Designing an antibody against a Gigasporaceae glyoxalase family protein

The target is a Glyoxalase/Bleomycin resistance protein/Dihydroxybiphenyl dioxygenase from Gigasporaceae, possibly a single domain of it. The site is a helical face and a neighbouring loop.

Target sequence: MSQQPALGSIHHFYISVSDYEKSVEFYDSFLPKLGQFGINRAKEEYKDIKHIKYAVGYHHLAWNATSKEEVDKFYEFLVDKNYKILDAPKDYNYAPVYYAVFWEDPDGIKLELCYAPFPYESENKQE

Starting antibody Fv: VH: EVQLQQSGPELVKPGASVKISCKASGYDSNLQEMNWVKQSHGKNLEWIGLINLQNGETRYNQKFKGKATLTVDKSSRTAYMELLSLTSEDSAVYYCARNHPRSGVFRVWGAGTTVTVSS VL: DIQMTQTTSSLSASLGDRVTISCRASQDIGTRLHWYQQKPDGTVNLLIFYADFLKSGVPSRFSGSGSGTDYSLTISNLEQEDIATYFCQQSKSLPVTFGGGTKLEIK

Modelled complex:
């Protein structure tokens, strides 16, 4: 069996945003350090084009939670901030335990916080 | 901004019934549950129950089953609580409070309705 | 039902003081602990949710902490407007229950 190239973990990931200051404030409210996640201002000629959810391209971002309690607590934070919540916390059948909440950033990018301590089952489809 | 307008004070006789109201004003599509809380003698707070403003479903504290009946008028966005067979122990301030479904965090409170039961 | 205990029923302090109000649950409530302020006129406001999240618009001199069964509310740099009764409330199980309250007065 020949060796294949093996990429490491993702080093960084950037999104382009329409209103830089608003997006920085939004993400800073729950990401004290951006780390591998970054934000760039959209080029002037594209600043009025919004993200189209579920179109070809970017589907959503997900962060890990350490417990169902953390997901519920974060949900209350989202409510307090009056952010646009797509789905309140609930269980999903993607894995033996999968508990998640979904919301949107200012440009309509879908975001997720999930508690999924067991291996992800590749045959389940996310809707 | 959501605000809650509760009906005025009630002076009632033992054995009677009273129905008090709580009307939501302002916009917030996320605060779909109306809760009722009793405060006796300016101290103890007790949860009575909740009603979902969208579909009318209720949950009651077992202690208040048979005492309180919760209803809602969706068109006016007004929740009602009826207290039955009043005794002096029902004299209290009654608050309404709203939360997001699947949340036990009471984010908006009414000003309270004083119910006084006297002969 | 989960019992919530605030052992201090009233508390006197001076302007500028740091005060701490305690709340204990009869069982582990997994940080589902919320703090309310009831002003003398009866007005009730949410201060802290899930033990340590400050509600938007509440002054930063308010803070919460705790886990398991033991929780506290801290007010730094006490101001005249902080005269109120403070209640804790658990949302781990129905019926939700409240502590007996701690009345804060300025001497």
């Amino acid at each position: 069996m020949s060796q294949q190239p093996a990429l490491g973990s993702i080093h960084h990931f950037y999104i382009s945003v329409s209103d830089y200051e608003k997006s920085v404030e939004f993400y800073d409210s729950f990401l004290p350090k951006l780390g591998q996640f970054g934000i760039n201002r959209a080029k002037e000629e594209y600043k009025d084009i919004k993200h189209i959810k579920y179109a070809v391209g970017y589907h959503h971002l997900a962060w890990n939670a350490t417990s169902k309690e953390e997901v519920d607590k974060f949900y209350e934070f989202l409510v307090d901030k009056n952010y646009k919540i797509l789905d309140a916390p609930k269980d999903y059948n993607y894995a033996p335990v999968y508990y998640a909440v979904f919301w949107e950033d200012p440009d309509g990018i879908k975001l997720e916080l999930c508690y999924a301590p067991f291996p992800y089952e590749s045959e389940n489809k996310q809707e | 901004e959501v605000q809650l307008q509760q009906s005025g004070p009630e002076l009632v006789k033992p054995g009677a019934s009273v129905k008090i109201s709580c009307k939501a004003s302002g916009y917030d599509s996320n605060l779909q549950e109306m809760n009722w809380v009793k405060q006796s003698h300016g101290k103890n707070l007790e949860w009575i129950g909740l009603i979902n403003l969208q579909n009318g479903e209720t949950r009651y504290n077992q202690k208040f089953k048979g005492k309180a009946t919760l209803t809602v008028d969706k068109s006016s966005r007004t929740a009602y609580m009826e207290l039955l067979s009043l005794t002096s122990e029902d004299s209290a301030v009654y608050y309404c409070a709203r939360n997001h479904p699947r949340s036990g965090v009471f984010r908006v409170w009414g000003a309270g309705t004083t119910v006084t039961v006297s002969s | 039902d989960i019992q919530m205990t605030q052992t201090t029923s009233s508390l006197s302090a001076s302007l500028g003081d740091r005060v701490t109000i305690s709340c204990r649950a009869s069982q582990d409530i997994g940080t589902r602990l919320h703090w309310y302020q009831q002003k003398p006129d009866g007005t009730v406001n949410l201060l802290i949710f899930y033990a340590d999240f400050l509600k938007s618009g509440v002054p930063s001199r308010f803070s919460g902490s705790g886990s398991g069964t033991d929780y506290s509310l801290t007010i730094s740099n006490l101001e005249q407007e902080d005269i109120a009764t403070y209640f804790c409330q658990q949302s781990k199980s129905l019926p939700v229950t409240f502590g007996g309250g701690t009345k804060l007065e300025i001497k």

Numbering runs sequentially along each chain. Antibody residues are marked VH or VL, and unmarked residues belong to the target. The helix presents acidic E69, D72, E76 and D80, basic K73 and K81, and the greasier Y75, F77 and V79, while the loop adds I85, A88 and P89.

All structures and binding changes here are computed predictions, not measurements. Each design is built on and compared with the reference, the best design so far, which is initially the starting antibody.

Q: Design 1 combines VH P101R in CDR-H3 with VL S56E in CDR-L2. The proline grazes Y75, and the serine hydrogen-bonds to D80. What happens to predicted binding?

A: The pair is expected to hurt badly, and the model finds no reliable placement for the antibody. Glutamate may repel D80, or losing proline may loosen the loop.

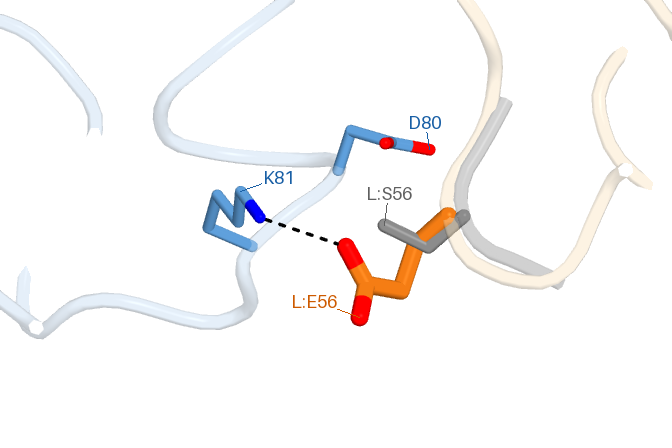
VL S56E beside D80 and K81, with the old side chain gray, the new one orange and target residues blue. The close-ups each come from a single predicted structure, whose polar contacts are dashed; the text counts only contacts that most of the models share.

Q: Design 2 makes VH Q32E and VL R32N. The glutamine has no lasting target contact, while the arginine lies against D72 in a salt bridge. How does this compare?

A: It is expected to help and becomes the reference. VL N32 hydrogen-bonds to E69, VH E32 stays clear of the target, and VH H100 loses its packing against Y75. A short polar side chain may suit CDR-L1 better, though neither substitution is tested alone.

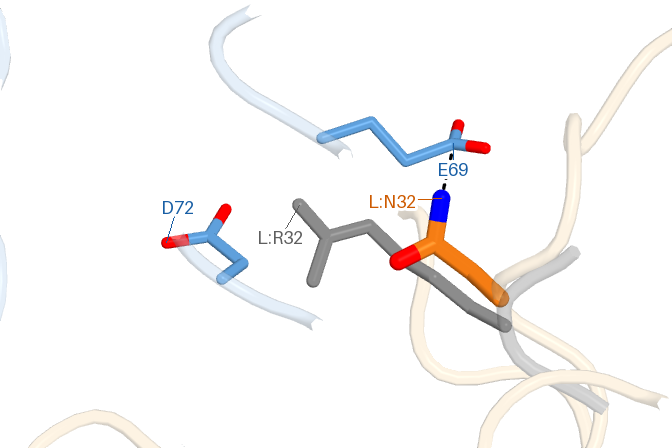
VL R32N with target E69 and D72.

Q: Design 3 tries VH P101L alone. In the new reference, the proline's backbone hydrogen-bonds to Y75. What does leucine do?

A: Leucine is expected to hurt severely, leaving the binding arrangement uncertain. Proline restricts backbone rotation, so it probably holds CDR-H3 in a shape that fits the target.

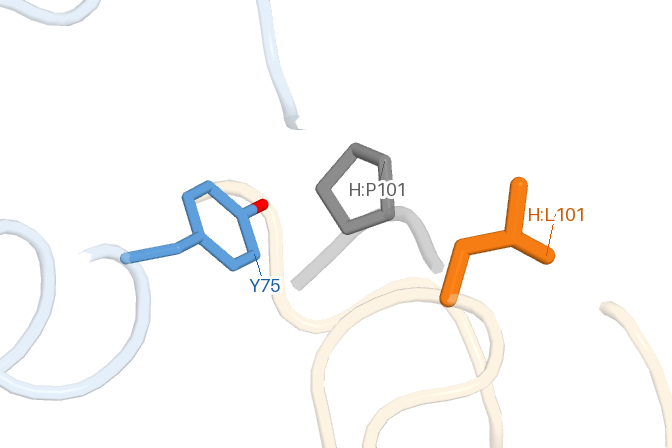
VH P101L next to target Y75.

Q: Design 4 pairs VH R102G with VL T31Y. The arginine hydrogen-bonds to the backbone of P89, and the threonine rests against E69, bonding through both side chain and backbone. What follows?

A: Together they are expected to hurt. VH G102 makes no persistent contact, and VL Y31 leans on E69 without hydrogen bonds. Either loss of polar contact could be responsible.

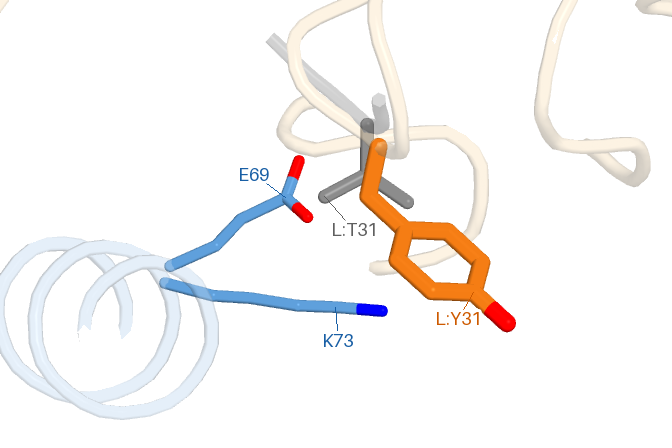
VL T31Y with target E69 and K73.

Q: Design 5 makes VL F49K, at a framework position where phenylalanine covers E76, F77 and D80. How does lysine fare among these residues?

A: It is expected to hurt greatly, and no dependable complex emerges. Despite the nearby acids, a flexible charged chain is probably a poor substitute for a broad ring against F77.

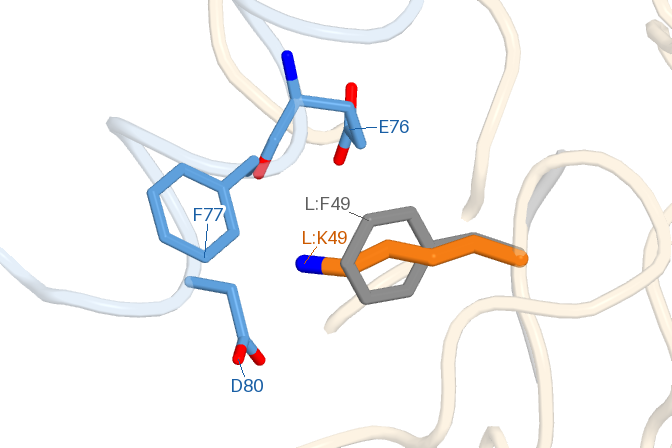
VL F49K laid onto the reference's pose, with target E76, F77 and D80.

Q: Design 6 combines VH P101M and VL T31Q. The proline's backbone bonds to Y75, and the threonine bonds to and touches E69. What is the result?

A: The combination is expected to hurt badly, with no convincing docked structure. Every replacement of VH P101 has ended this way, which points to the proline and leaves the glutamine's effect unknown.

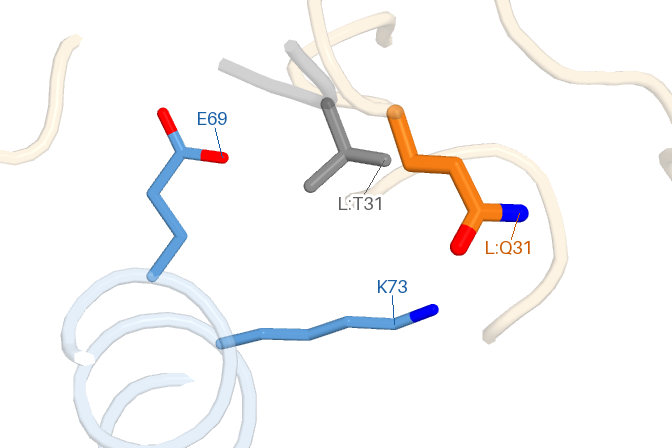
VL T31Q near target E69 and K73.

Q: Design 7 makes VH H100T and VL F53L. The histidine touches V79, and the phenylalanine lies against K73 and F77. What comes of exchanging these rings for smaller side chains?

A: The exchange is expected to help, and both substitutions enter the reference. VH T100 nestles against Y75, E76 and V79 and hydrogen-bonds to E76. VL L53 keeps only K73, and VH R107 slips off V79. Threonine's mix of methyl and hydroxyl plausibly suits this partly greasy, partly acidic spot, although leucine may share the credit.

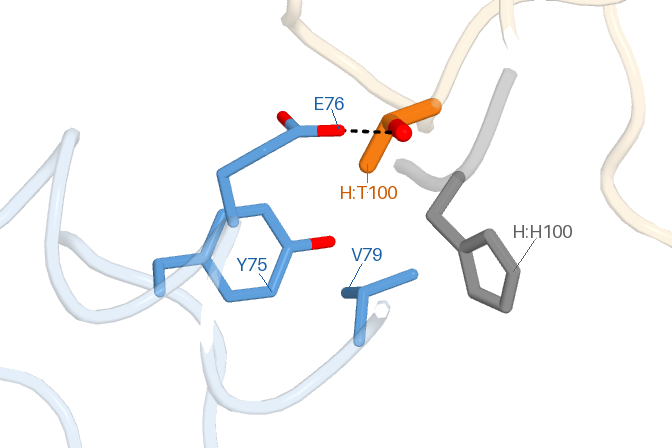
VH H100T with target Y75, E76 and V79.

Q: Design 8 pairs VH S103N with VH R107W. The serine hydrogen-bonds to E76, while the arginine forms salt bridges with E76 and D80 and rests on D80. Which way does this go?

A: This is expected to hurt. Both new residues touch and hydrogen-bond to E76, and the tryptophan also contacts D80. VH N30 gains V79 and VH R102 bonds to the P89 backbone, but these additions apparently cannot make up for the lost salt bridges.

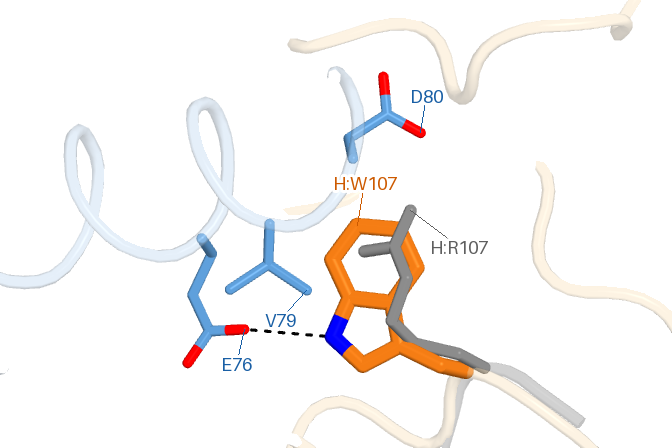
VH R107W with target E76, V79 and D80.

Q: Design 9 makes only VH R102V. In the current reference, this arginine holds no stable target contact. What does valine change?

A: Valine is expected to help, giving a new reference. It fits against D72, Y75 and P89. VH S103 now lies against E76 as VH T100 eases away, and VH R107 regains V79 and a bond to the E76 backbone. A compact hydrophobic group likely fills the space between helix and loop better than a long charged one.

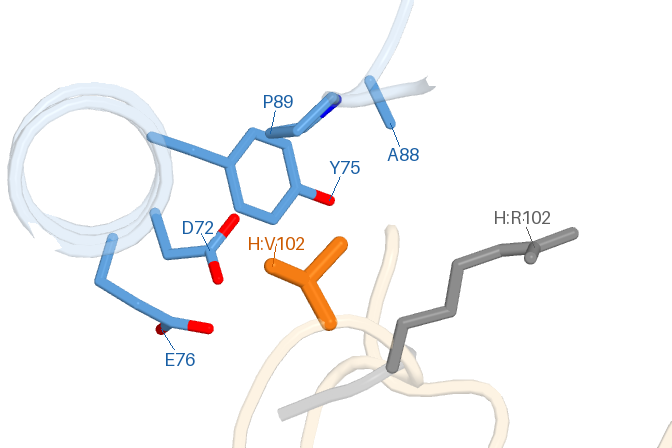
VH R102V among target D72, Y75, E76, A88 and P89.

Q: Design 10 combines VL K55Y and VL S56I. The lysine only brushes D80, while the serine hydrogen-bonds to that residue's side chain and backbone. How does CDR-L2 respond?

A: These substitutions are expected to hurt sharply, and the antibody can no longer be placed with confidence. Isoleucine has no hydroxyl to offer D80, and tyrosine removes a nearby positive charge, so either may contribute.

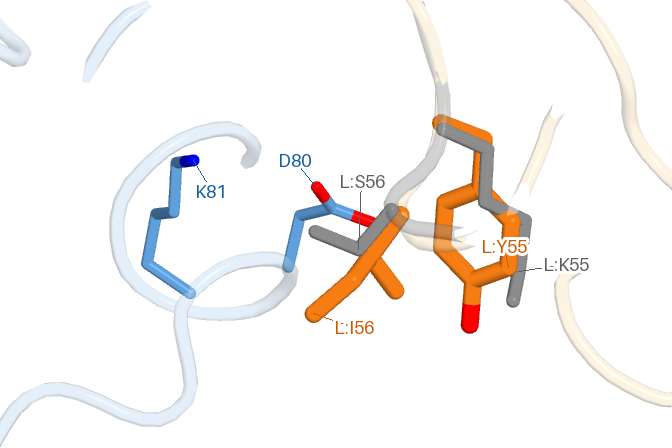
VL S56I and VL K55Y laid onto the reference's pose, with target D80 and K81.

Q: Design 11 makes VL G30L in CDR-L1, where glycine has only marginal contact with E69. What does adding a side chain do?

A: It is expected to hurt. Leucine presses against E69, but VL T31 and VL N32 lose their hydrogen bonds to that residue. The added bulk seems to displace a more useful polar network.

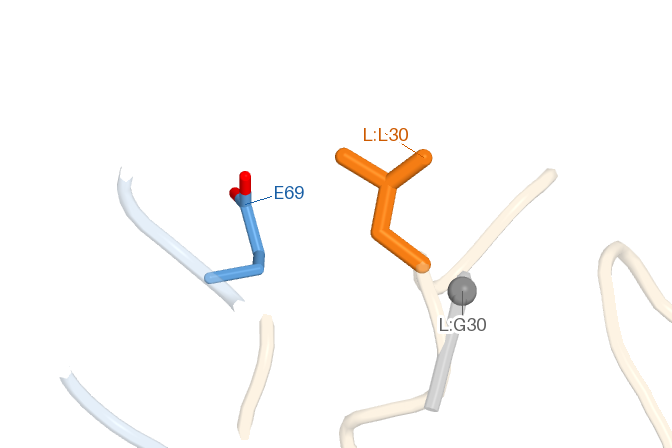
VL G30L beside target E69.

Q: Design 12 pairs VH T100S with VL Y50G. The threonine touches Y75 and V79 and bonds to E76. The tyrosine spans D72, K73 and E76, with a backbone hydrogen bond to K73. What is the effect?

A: The pair is expected to hurt heavily, with no trustworthy bound structure. Removing a whole ring is the likelier cause, though threonine's lost methyl could also matter.

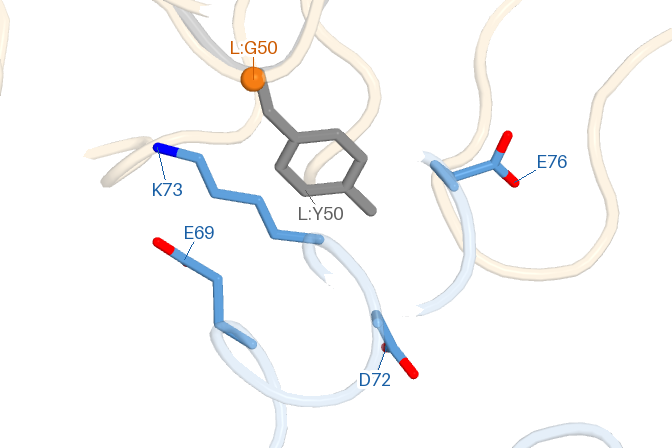
VL Y50G laid onto the reference's pose, with target E69, D72, K73 and E76.

Q: Design 13 makes VL Y50H alone, at the same tyrosine lying across D72, K73 and E76. How does a different ring compare?

A: Histidine is also expected to hurt severely, and the docking is again unresolved. Its smaller, more polar ring probably covers too little of the helix.

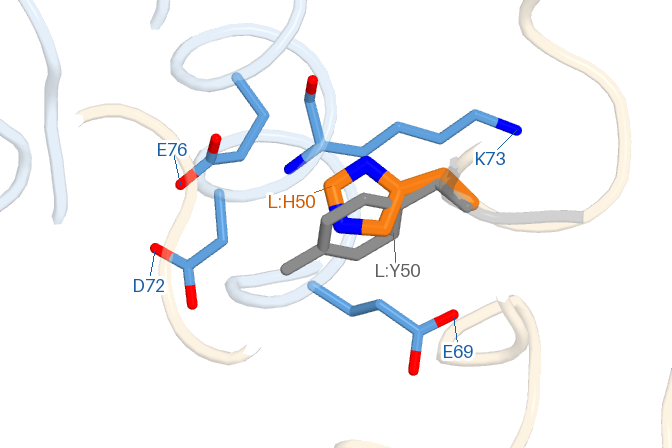
VL Y50H laid onto the reference's pose, with target E69, D72, K73 and E76.

Q: Design 14 restores the starting arginines through VH V102R and VL N32R. The valine contacts D72, Y75 and P89, and the asparagine bonds to E69. What happens on this acidic surface?

A: The reversal is expected to hurt. VH R102 bonds to the P89 backbone and VL R32 forms a salt bridge with D72, but valine's packing disappears. VH S103 and VH R107 also lose some contact with the helix. Close fit appears to matter more than added charge at these positions.

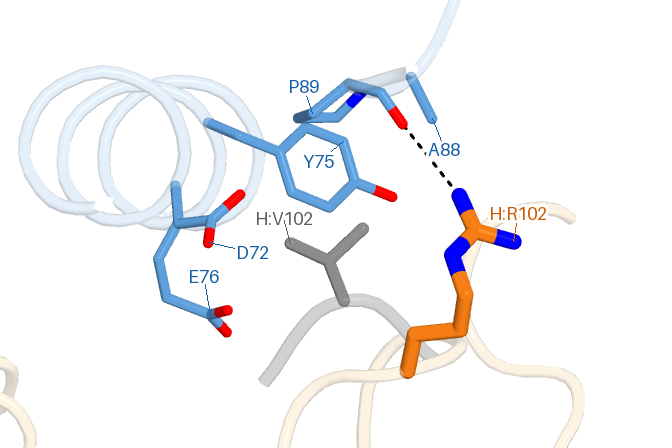
VH V102R among target D72, Y75, E76, A88 and P89.

Q: Design 15 makes VH N30E and VL S56N. The CDR-H1 asparagine skims Y75, V79 and I85, and the serine is hydrogen-bonded to D80. Where does that leave predicted binding?

A: It is expected to stay about the same, so the reference stands. VH E30 settles against those residues and bonds to Y75, while VL N56 keeps only its backbone bond to D80. A gain and a loss may cancel, or both may be minor.

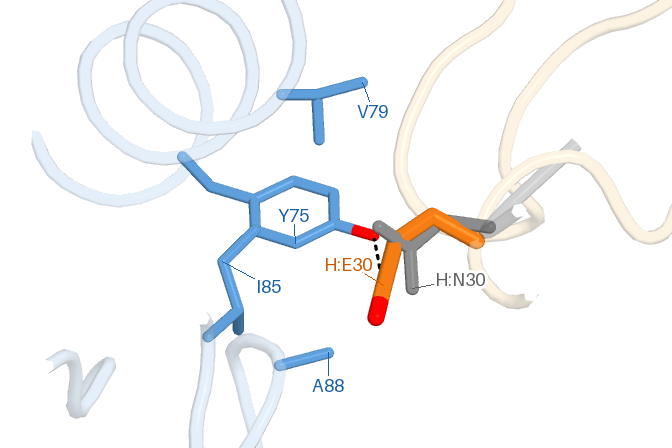
VH N30E with target Y75, V79, I85 and A88.

Q: Design 16 combines VH R107N and VL Y50W. The arginine forms salt bridges with E76 and D80, bonds to the E76 backbone, and touches V79 and D80. The tyrosine covers D72, K73 and E76. How does it fare?

A: It is expected to hurt greatly. VL W50 keeps the tyrosine's contacts and adds E69, but VH N107 loses hold of the target. VH V102 leaves P89 and VH V105 leaves E76, while VH T100 gains packing against E76 and VL K55 bridges to D80. As in design 8, losing the arginine is the leading suspect, although tryptophan's bulk may also disturb the fit.

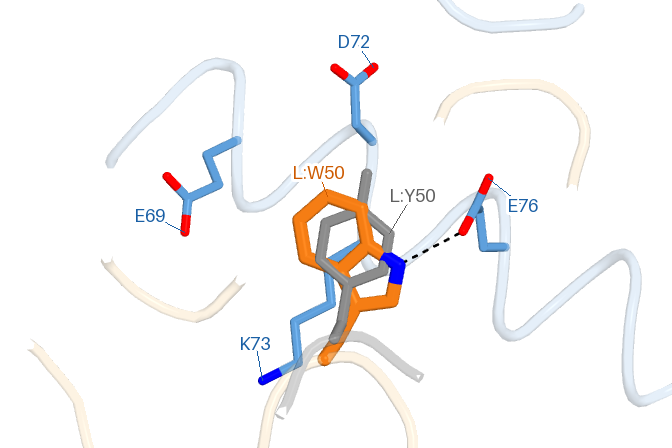
VL Y50W with target E69, D72, K73 and E76.

Q: Design 17 makes VL I29V and VL K55R, whose original residues lightly brush E69 and D80, respectively. What do these conservative substitutions do?

A: They are expected to make little difference and are not kept. Both new residues remain at the fringe of the interface, with much the same chemistry as before.

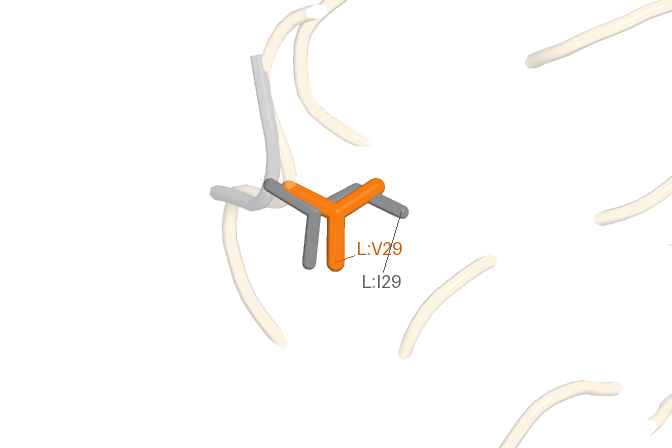
VL I29V, with no target residue close enough to be drawn.

The best overall is design 9, carrying VH Q32E, H100T and R102V together with VL R32N and F53L. Its interface is modelled with confidence, and it is predicted to bind far better than the starting antibody.

Final sequence: VH: EVQLQQSGPELVKPGASVKISCKASGYDSNLEEMNWVKQSHGKNLEWIGLINLQNGETRYNQKFKGKATLTVDKSSRTAYMELLSLTSEDSAVYYCARNTPVSGVFRVWGAGTTVTVSS VL: DIQMTQTTSSLSASLGDRVTISCRASQDIGTNLHWYQQKPDGTVNLLIFYADLLKSGVPSRFSGSGSGTDYSLTISNLEQEDIATYFCQQSKSLPVTFGGGTKLEIK

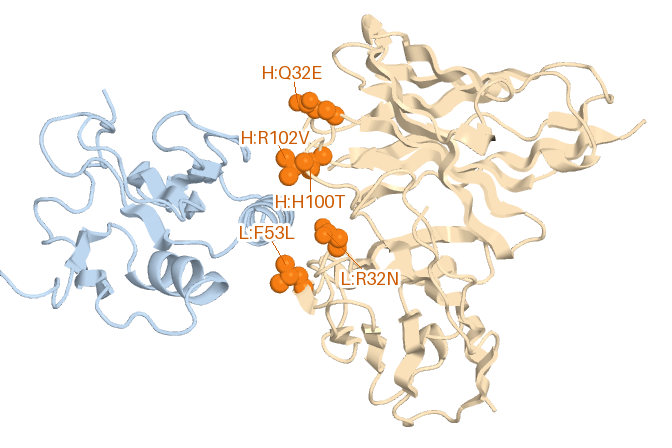
The whole final complex, with the target pale blue, the antibody pale orange and side chains that differ from the start as orange spheres.

For this target, the predictions favor a compact CDR-H3 against the patch around Y75, with threonine at VH 100, proline at VH 101 and a small hydrophobic valine at VH 102. They favor arginine at VH 107 to bridge E76 and D80, supported by VH S103 and VH V105 against E76.

Along the helix, they favor broad aromatic rings at VL F49 and VL Y50, with VL D52 and VL L53 meeting K73. Small polar side chains suit the acidic ends: VL T31 and VL N32 at E69, and VL S56 at D80.

The predictions argue against replacing VH P101 or VH R107, shrinking the ring at VL 50, and adding bulk at VL 30. They also discourage placing positive charge simply because the target is acidic, since it is modelled to fare poorly at VL 49 and to lose out to valine at VH 102.